A minibinder for the palmitoyl-protein thioesterase ABHD10

The starting design is a 74-residue minibinder that lays a strand and a helix against its target, a Gammaproteobacteria protein annotated as mitochondrial palmitoyl-protein thioesterase ABHD10. All structures and binding effects here are computed predictions, not experimental findings.

Target sequence: MTQHVIFSHGKDSEPWGRKILALADIARAAGCSVESVDYRGIDEVDRRLEKLLSVGRASASAPVLVGSSLGAWLSLAAAERLAARALFLMAPAVGLEPLLPPLPRLPAIDVCPTVIVHGWRDEIVPCDHALRFAAERRATLHVVDDDHRLHASTPQLQRWLAELLGSLS

Starting design: MPTKITLYYKETPENAVLVTLIYSDDGKKITVRIEDADGKEIPENDLSGLSDRERKIVLRILKFSKEVFEELNR

Here is the predicted structure of the unmutated complex.
């Protein structure tokens, strides 16, 4: 069965940025089909979420959702409704209420393998938010010596995504 | 099902430190495991082999995780 991976970029980023391109290469090498949602021109979080839901519902199989920053928040918010196979979240925008709406109920997220990577020097989303979220949601969390962009950690991101995808077969 | 939080800090690949927090199924107990890059266990009561920066990060992770654990069990 071919896994389908849906990427979601951050607030001011693009669908095929450097980080997503590197991770898409890993997903394709693992035999997955890939798709990256283009959120440019959509400022409202609710409309971004509806776009992700529309793309995910058109998928033939339950997707793996890979998101960065705001895109990770979207992936979390969509996970239950898309019956996501797994989540791979990079510097997720969690613990930012009321700037972002509350995330869905814990039990829906707990049934889906979730991997988080977060930079301990992140000045946009404090690492303590990721620590709390991972403990509450029973996620695997990798804390790395990096900032919000995780650029220096791209090889580790690739390794950990490959490991997650391999565990789903 | 136990919740596993695997925390990973490294200055270089050779200096990576892994902190694993394992919650019991009922959420009432937490077990800590600290490992170097080779997978060798570092005792929680003897962090002298870590750099000052590594030690501070490990201690911050442990302190915060225990605080979250206490809040979840109120």
């Amino acid at each position: 069965m071919t896994q389908h991976v849906i990427f979601s970029h951050g607030k001011d980023s693009e669908p095929w940025g450097r980080k997503i391109l590197a991770l898409a290469d890993i997903a394709r090498a693992a035999g997955c089909s890939v798709e990256s949602v283009d959120y440019r021109g959509i400022d409202e979080v609710d409309r971004r979420l509806e776009k992700l839901l529309s793309v995910g519902r058109a998928s033939a199989s339950a997707p793996v959702l890979v998101g960065s920053s705001l895109g990770a928040w979207l992936s979390l918010a969509a996970a239950e409704r898309l019956a996501a196979r797994a989540l791979f979240l990079m510097a997720p925008a969690v613990g930012l209420e009321p700037l972002l709406p509350p995330l869905p109920r814990l039990p829906a997220i707990d049934v889906c393998p979730t991997v988080i990577v977060h930079g301990w020097r992140d000045e946009i989303v404090p690492c303590d938010h990721a620590l709390r979220f991972a403990a509450e949601r029973r996620a695997t969390l990798h804390v790395v010596d990096d900032d919000h962009r995780l650029h220096a950690s791209t090889p580790q991101l690739q390794r950990w995504l490959a490991e997650l995808l391999g565990s789903l077969s | 099902m136990p919740t596993k939080i695997t925390l990973y800090y490294k200055e270089t690949p050779e200096n990576a430190v892994l902190v694993t927090l394992i919650y019991s199924d009922d959420g009432k107990k937490i077990t800590v495991r600290i490992e170097d890059a080779d997978g060798k266990e570092i005792p929680e009561n003897d962090l002298s082999g870590l750099s000052d920066r590594e030690r501070k990060i490990v201690l911050r992770i442990l302190k915060f995780s225990k605080e979250v654990f206490e809040e979840l069990n109120r």

Residues numbered up to 74 are the binder's, and those above 100 are the target's. The binder's first strand pairs with a target strand through a backbone hydrogen bond from Leu7 to Leu141. Along the binder's helix, Ile57 rests on Trp120 and Phe64 on Asp128, Leu131 and Arg132. Salt bridges join Arg53 to Asp145, Arg60 to Asp128 and Glu71 to Arg132. Each trial modifies the parent sequence, the best design so far, and is compared with it.

Problem: What does leucine in place of Lys4, on the first strand, do?

Solution: Predicted binding is about the same, so the parent sequence stays. Lysine only grazes Ala139, whereas leucine lies against Thr140 and pairs its backbone with Leu141. Thr6 also gains hydrogen bonds, yet these additions bring no clear benefit.

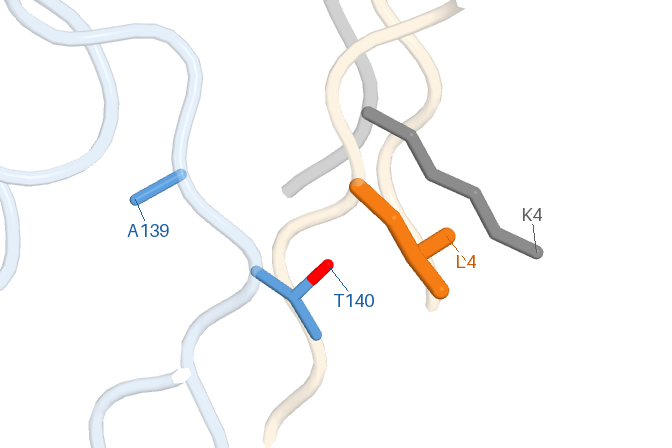
Leucine in place of Lys4 beside Ala139 and Thr140, with the old side chain gray, the new one orange and target residues blue. Only one of the repeated predictions is pictured each time, with dashes for its possible hydrogen bonds; the text goes by what most predictions agree on, which may be fewer bonds.

Problem: What about leucine in place of Lys4, histidine in place of Tyr23 and isoleucine in place of Glu71?

Solution: The calculation disfavors this set, and it is dropped. No reliable pose emerges to explain why, though isoleucine cannot keep Glu71's salt bridge to Arg132.

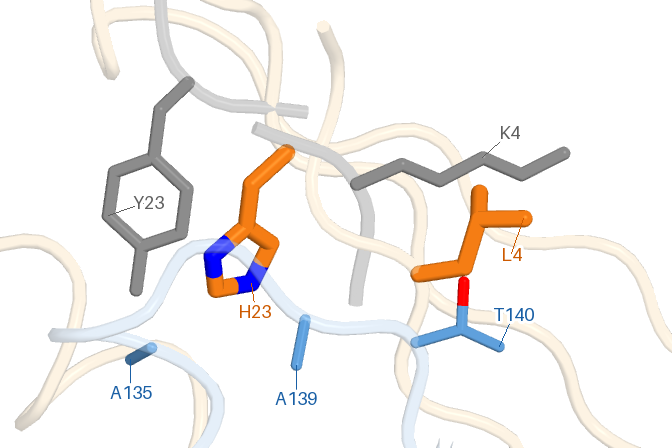
Leucine in place of Lys4 and histidine in place of Tyr23, with target Ala135, Ala139 and Thr140.

Problem: How do leucine in place of Tyr8, valine in place of Lys10, glutamate in place of Arg53 and leucine in place of Phe64 fare?

Solution: The modelled interaction is about as strong, and the parent sequence stands. The binder shifts, moving position 8 from Trp160 to Leu131 and Leu141. Position 53 loses both its bridge to Asp145 and its like-charge encounter with Arg121, so gains and losses may cancel.

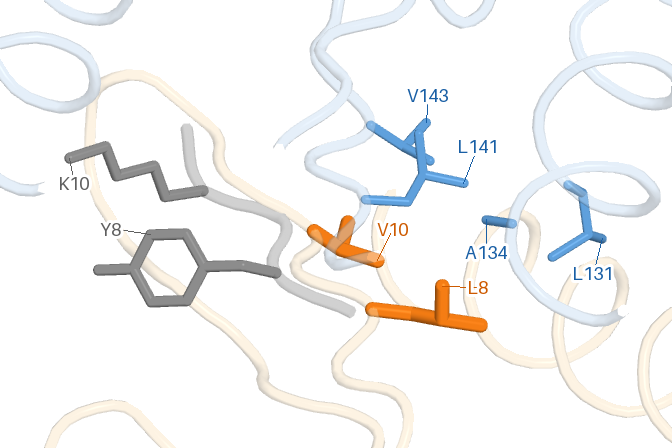
Leucine in place of Tyr8 and valine in place of Lys10, with the old binder laid onto the new pose near target Leu131, Leu141 and Val143.

Problem: What follows from valine in place of Lys10, serine in place of Ile57 and leucine in place of Phe64?

Solution: Predicted binding hardly moves, and none is kept. Serine still touches Trp120, while Leu64 gives up Arg132 but retains Asp128 and Leu131.

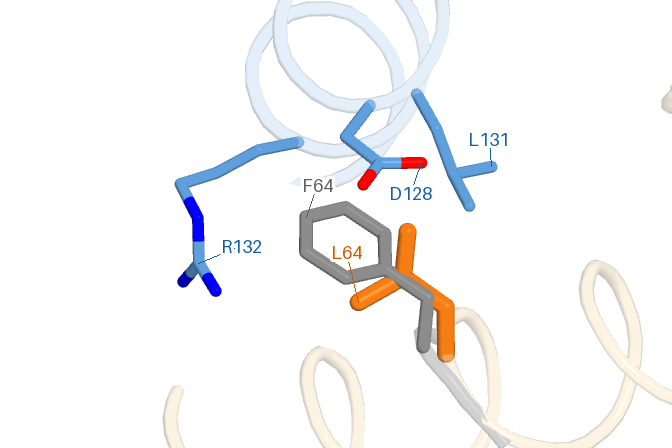
Leucine in place of Phe64, with target Asp128, Leu131 and Arg132.

Problem: Does leucine in place of Ile57 matter?

Solution: It is expected to make little difference and is left out. These similarly sized hydrophobic side chains both rest on Trp120.

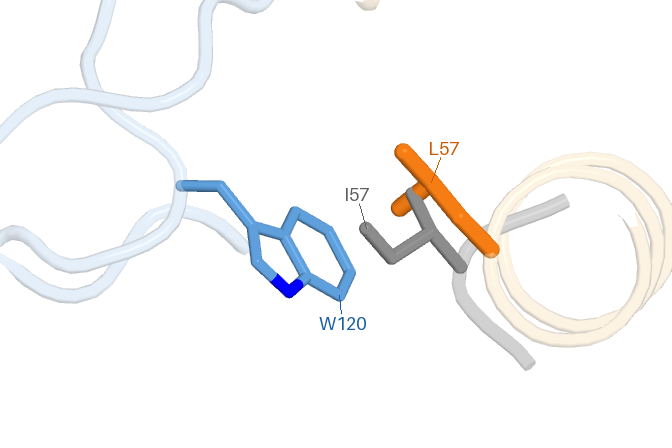
Leucine in place of Ile57, with target Trp120.

Problem: What about leucine in place of Lys4, valine in place of Ile5 and phenylalanine in place of Ile61?

Solution: Predicted binding is stronger, and this becomes the parent sequence. The binder repositions, pairing the backbone of Leu4 with Leu141 and that of Thr6 with Val143. Position 5 moves from Ala134 and Ala135 onto Leu141. On the helix, Ile61 scarcely reaches Leu131, but the larger phenylalanine meets Trp120 and Val143. Strand pairing and nonpolar packing seem to outweigh the lost Arg53 bridge and Ile57 contact, though no single substitution can be credited.

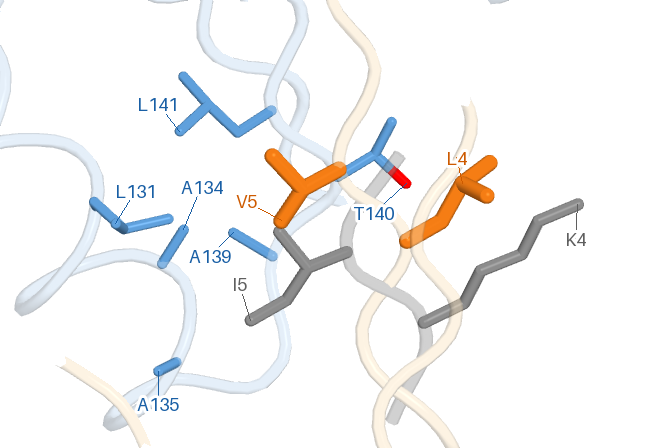
Valine in place of Ile5 and leucine in place of Lys4, with target Ala134, Ala135, Thr140 and Leu141.

Problem: What does leucine in place of Tyr8 do alone?

Solution: The calculation favors it, and it is kept. Both residues touch Gln156 and pair with the Val143 backbone, so local contacts do not explain the gain. Elsewhere, Thr3 now meets Arg138 and Leu72 meets Ala135.

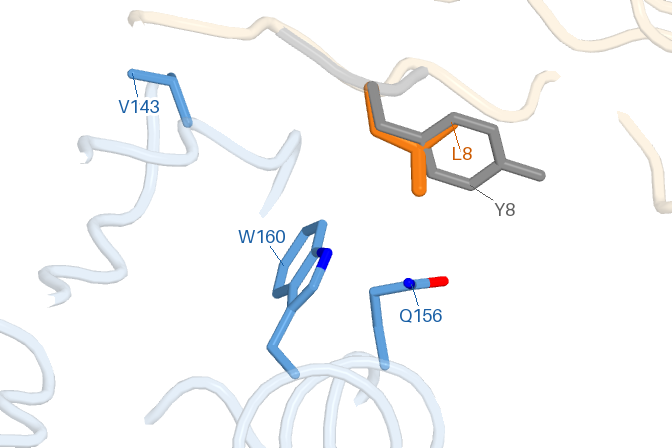
Leucine in place of Tyr8, with target Val143, Gln156 and Trp160.

Problem: How do asparagine in place of Leu7, leucine in place of Arg60, leucine in place of Phe69 and valine in place of Leu72 fare?

Solution: The modelled interaction gets far weaker, and the set is discarded. In a shifted pose, Asn7 trades nonpolar contact with Val143 for hydrogen bonds to His142 and the Val143 backbone. Position 60 leaves Trp120, and the smaller residues at 69 and 72 leave Ala135. The combined loss of packing is a plausible cause.

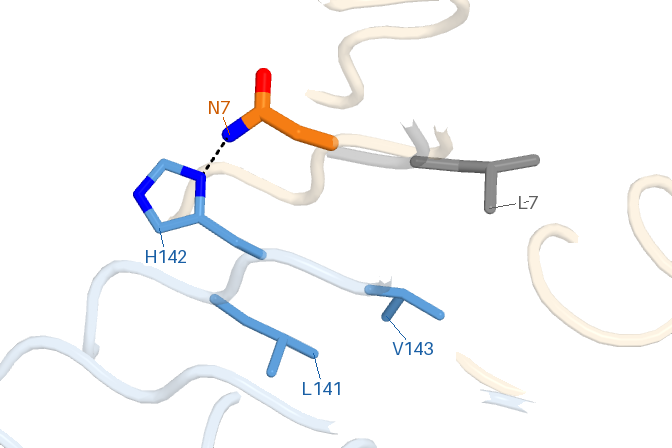
Asparagine in place of Leu7, with target Leu141, His142 and Val143.

Problem: And phenylalanine in place of Leu7?

Solution: It is expected to help and joins the parent sequence. Leucine touches Val143, while the broader ring also reaches Trp120, probably covering this hydrophobic patch more fully.

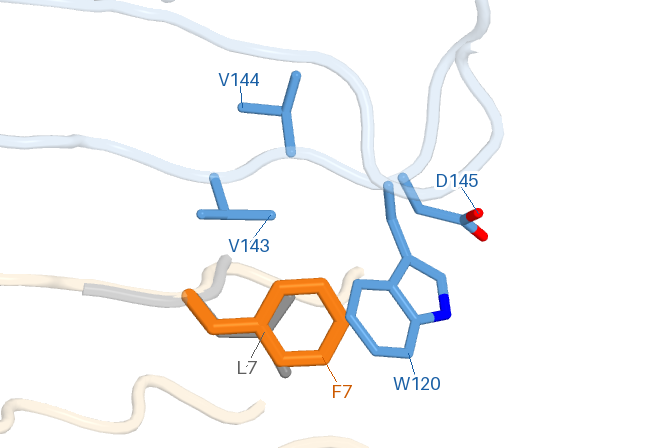
Phenylalanine in place of Leu7, with target Trp120, Val143, Val144 and Asp145.

Problem: What follows from serine in place of Tyr9, proline in place of Tyr23, histidine in place of Arg60 and serine in place of Glu71?

Solution: Predicted binding is far weaker, so none is kept. The binder shifts, with Ser9 hydrogen bonding to Asp145 and His60 to Asp128, but Tyr9's packing and Glu71's bridge to Arg132 disappear. Proline, which lacks a backbone hydrogen donor, may also disturb the binder's second strand.

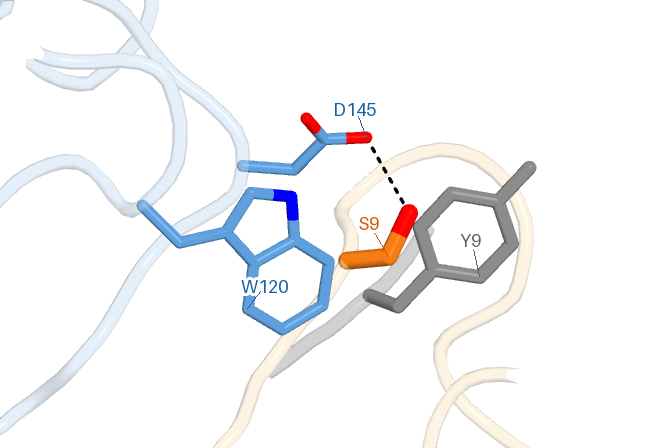
Serine in place of Tyr9, with target Trp120 and Asp145.

Problem: What does aspartate in place of Leu72, near the helix end, do?

Solution: It is expected to hurt and is dropped. Leucine lies against Arg132, which aspartate hardly reaches despite its opposite charge. Packing seems more useful here than a short acidic group.

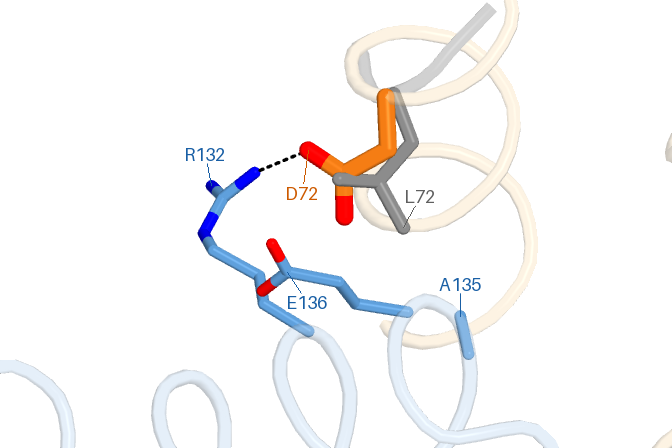
Aspartate in place of Leu72, with target Arg132, Ala135 and Glu136.

Problem: How does methionine in place of Phe64 fare?

Solution: The modelled interaction gets stronger, and methionine is carried forward. Both side chains meet Trp120, Cys127, Asp128 and Leu131, and Leu8 actually loses contacts. The reason is unclear, though flexible methionine may fit this surface better than a rigid ring.

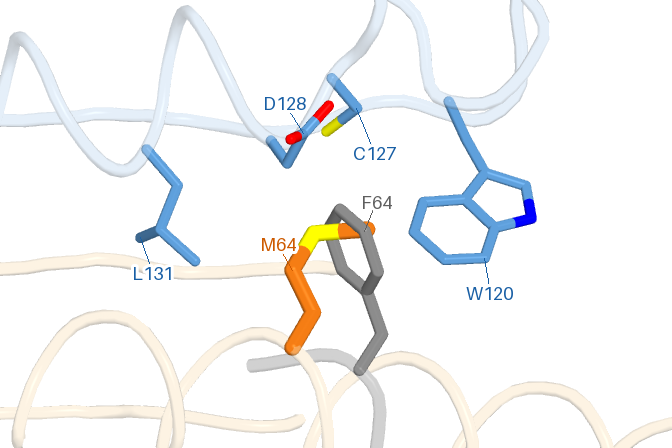
Methionine in place of Phe64, with target Trp120, Cys127, Asp128 and Leu131.

Problem: And leucine in place of Met64?

Solution: Predicted binding is essentially unchanged, so methionine stays. Leucine misses Cys127 and Tyr23 slips off Leu131, suggesting that neither contact is essential.

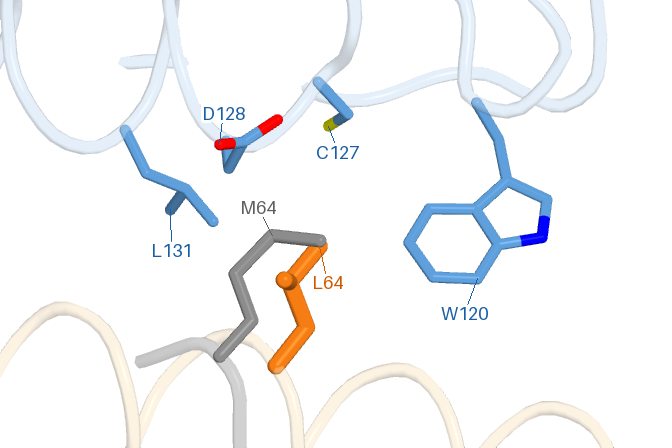
Leucine in place of Met64, with target Trp120, Cys127, Asp128 and Leu131.

Problem: What about glycine in place of Tyr23, tyrosine in place of Phe61, arginine in place of Met64 and alanine in place of Val68?

Solution: The calculation strongly disfavors them, and the parent sequence stands. Arg64 forms a salt bridge with Asp128 but abandons Trp120, Cys127 and Leu131. Positions 5 and 23 also lose Leu131, while 61 and 68 keep their partners. Uncovering nonpolar surface probably costs more than the bridge returns.

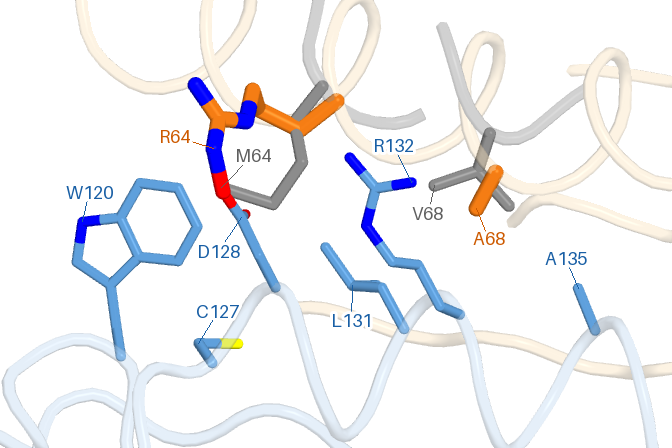
Arginine in place of Met64 and alanine in place of Val68, with target Trp120, Asp128, Leu131 and Arg132.

Problem: What follows from glycine in place of Met1, alanine in place of Asp25, glutamate in place of Arg60 and tyrosine in place of Lys66?

Solution: Predicted binding is stronger, and all are adopted. The contacts offer no explanation. As before, position 1 grazes Arg138, the loop backbone at 25 hydrogen bonds to it, 60 rests on Trp120, and 66 has no lasting target partner.

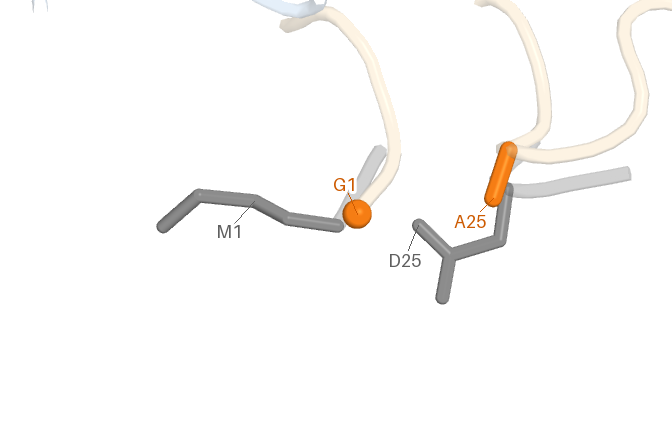
Alanine in place of Asp25 and glycine in place of Met1, with no target residue near enough to draw.

Problem: How do tryptophan in place of Thr3, isoleucine in place of Val5, isoleucine in place of Phe61 and arginine in place of Leu72 fare?

Solution: The modelled interaction gets far weaker, and they are rejected. Trp3 loses threonine's hydrogen bond to the Ala135 backbone. Arg72 gains one there but brings positive charge close to Arg138. Both isoleucines keep the existing partners, although Ile61 offers Trp120 no aromatic ring. Any of these differences could contribute.

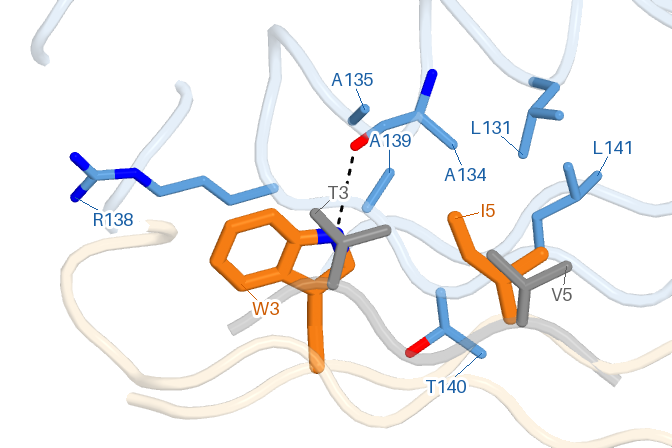
Tryptophan in place of Thr3 and isoleucine in place of Val5, with target Leu131, Ala134, Ala135, Arg138 and Leu141.

The best design overall carries Gly1, Leu4, Val5, Phe7, Leu8, Ala25, Glu60, Phe61, Met64 and Tyr66. Its interface is modelled with confidence, and its predicted binding is far stronger than the starting design's.

Final design: GPTLVTFLYKETPENAVLVTLIYSADGKKITVRIEDADGKEIPENDLSGLSDRERKIVLEFLKMSYEVFEELNR

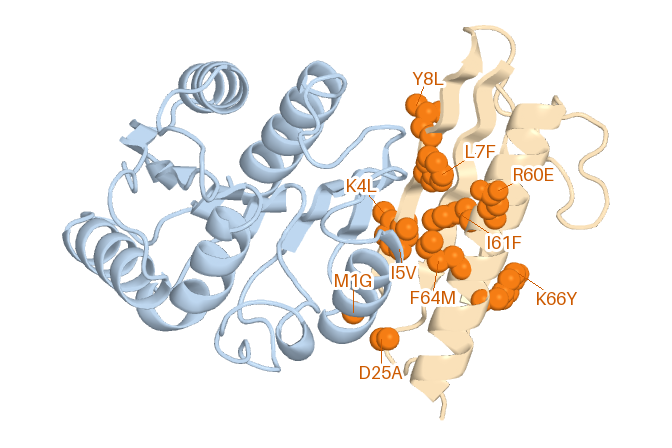
The final complex, with the target pale blue, the binder pale orange and side chains that differ from the start as orange spheres.

The predictions favor a binder strand whose backbone at positions 4 and 6 pairs with target Leu141 and Val143, alongside hydrophobic cover for Trp120, Leu131 and Val143. That cover comes from aromatic rings at 7 and 61, valines at 5 and 68, and methionine or leucine at 64. Single substitutions most directly support Phe7, Leu8 and Met64. Around this core, the favored design keeps a small hydrogen bond donor at 3 for the Ala134 and Ala135 backbone, tyrosine at 23 against Leu131, and glutamate at 71 facing Arg132.

The predictions disfavor aspartate at 72. Less certainly, because the substitutions come in groups, they also argue against proline or glycine at 23 and against trading packing at 7, 9 or 64 for hydrogen bonds or a salt bridge.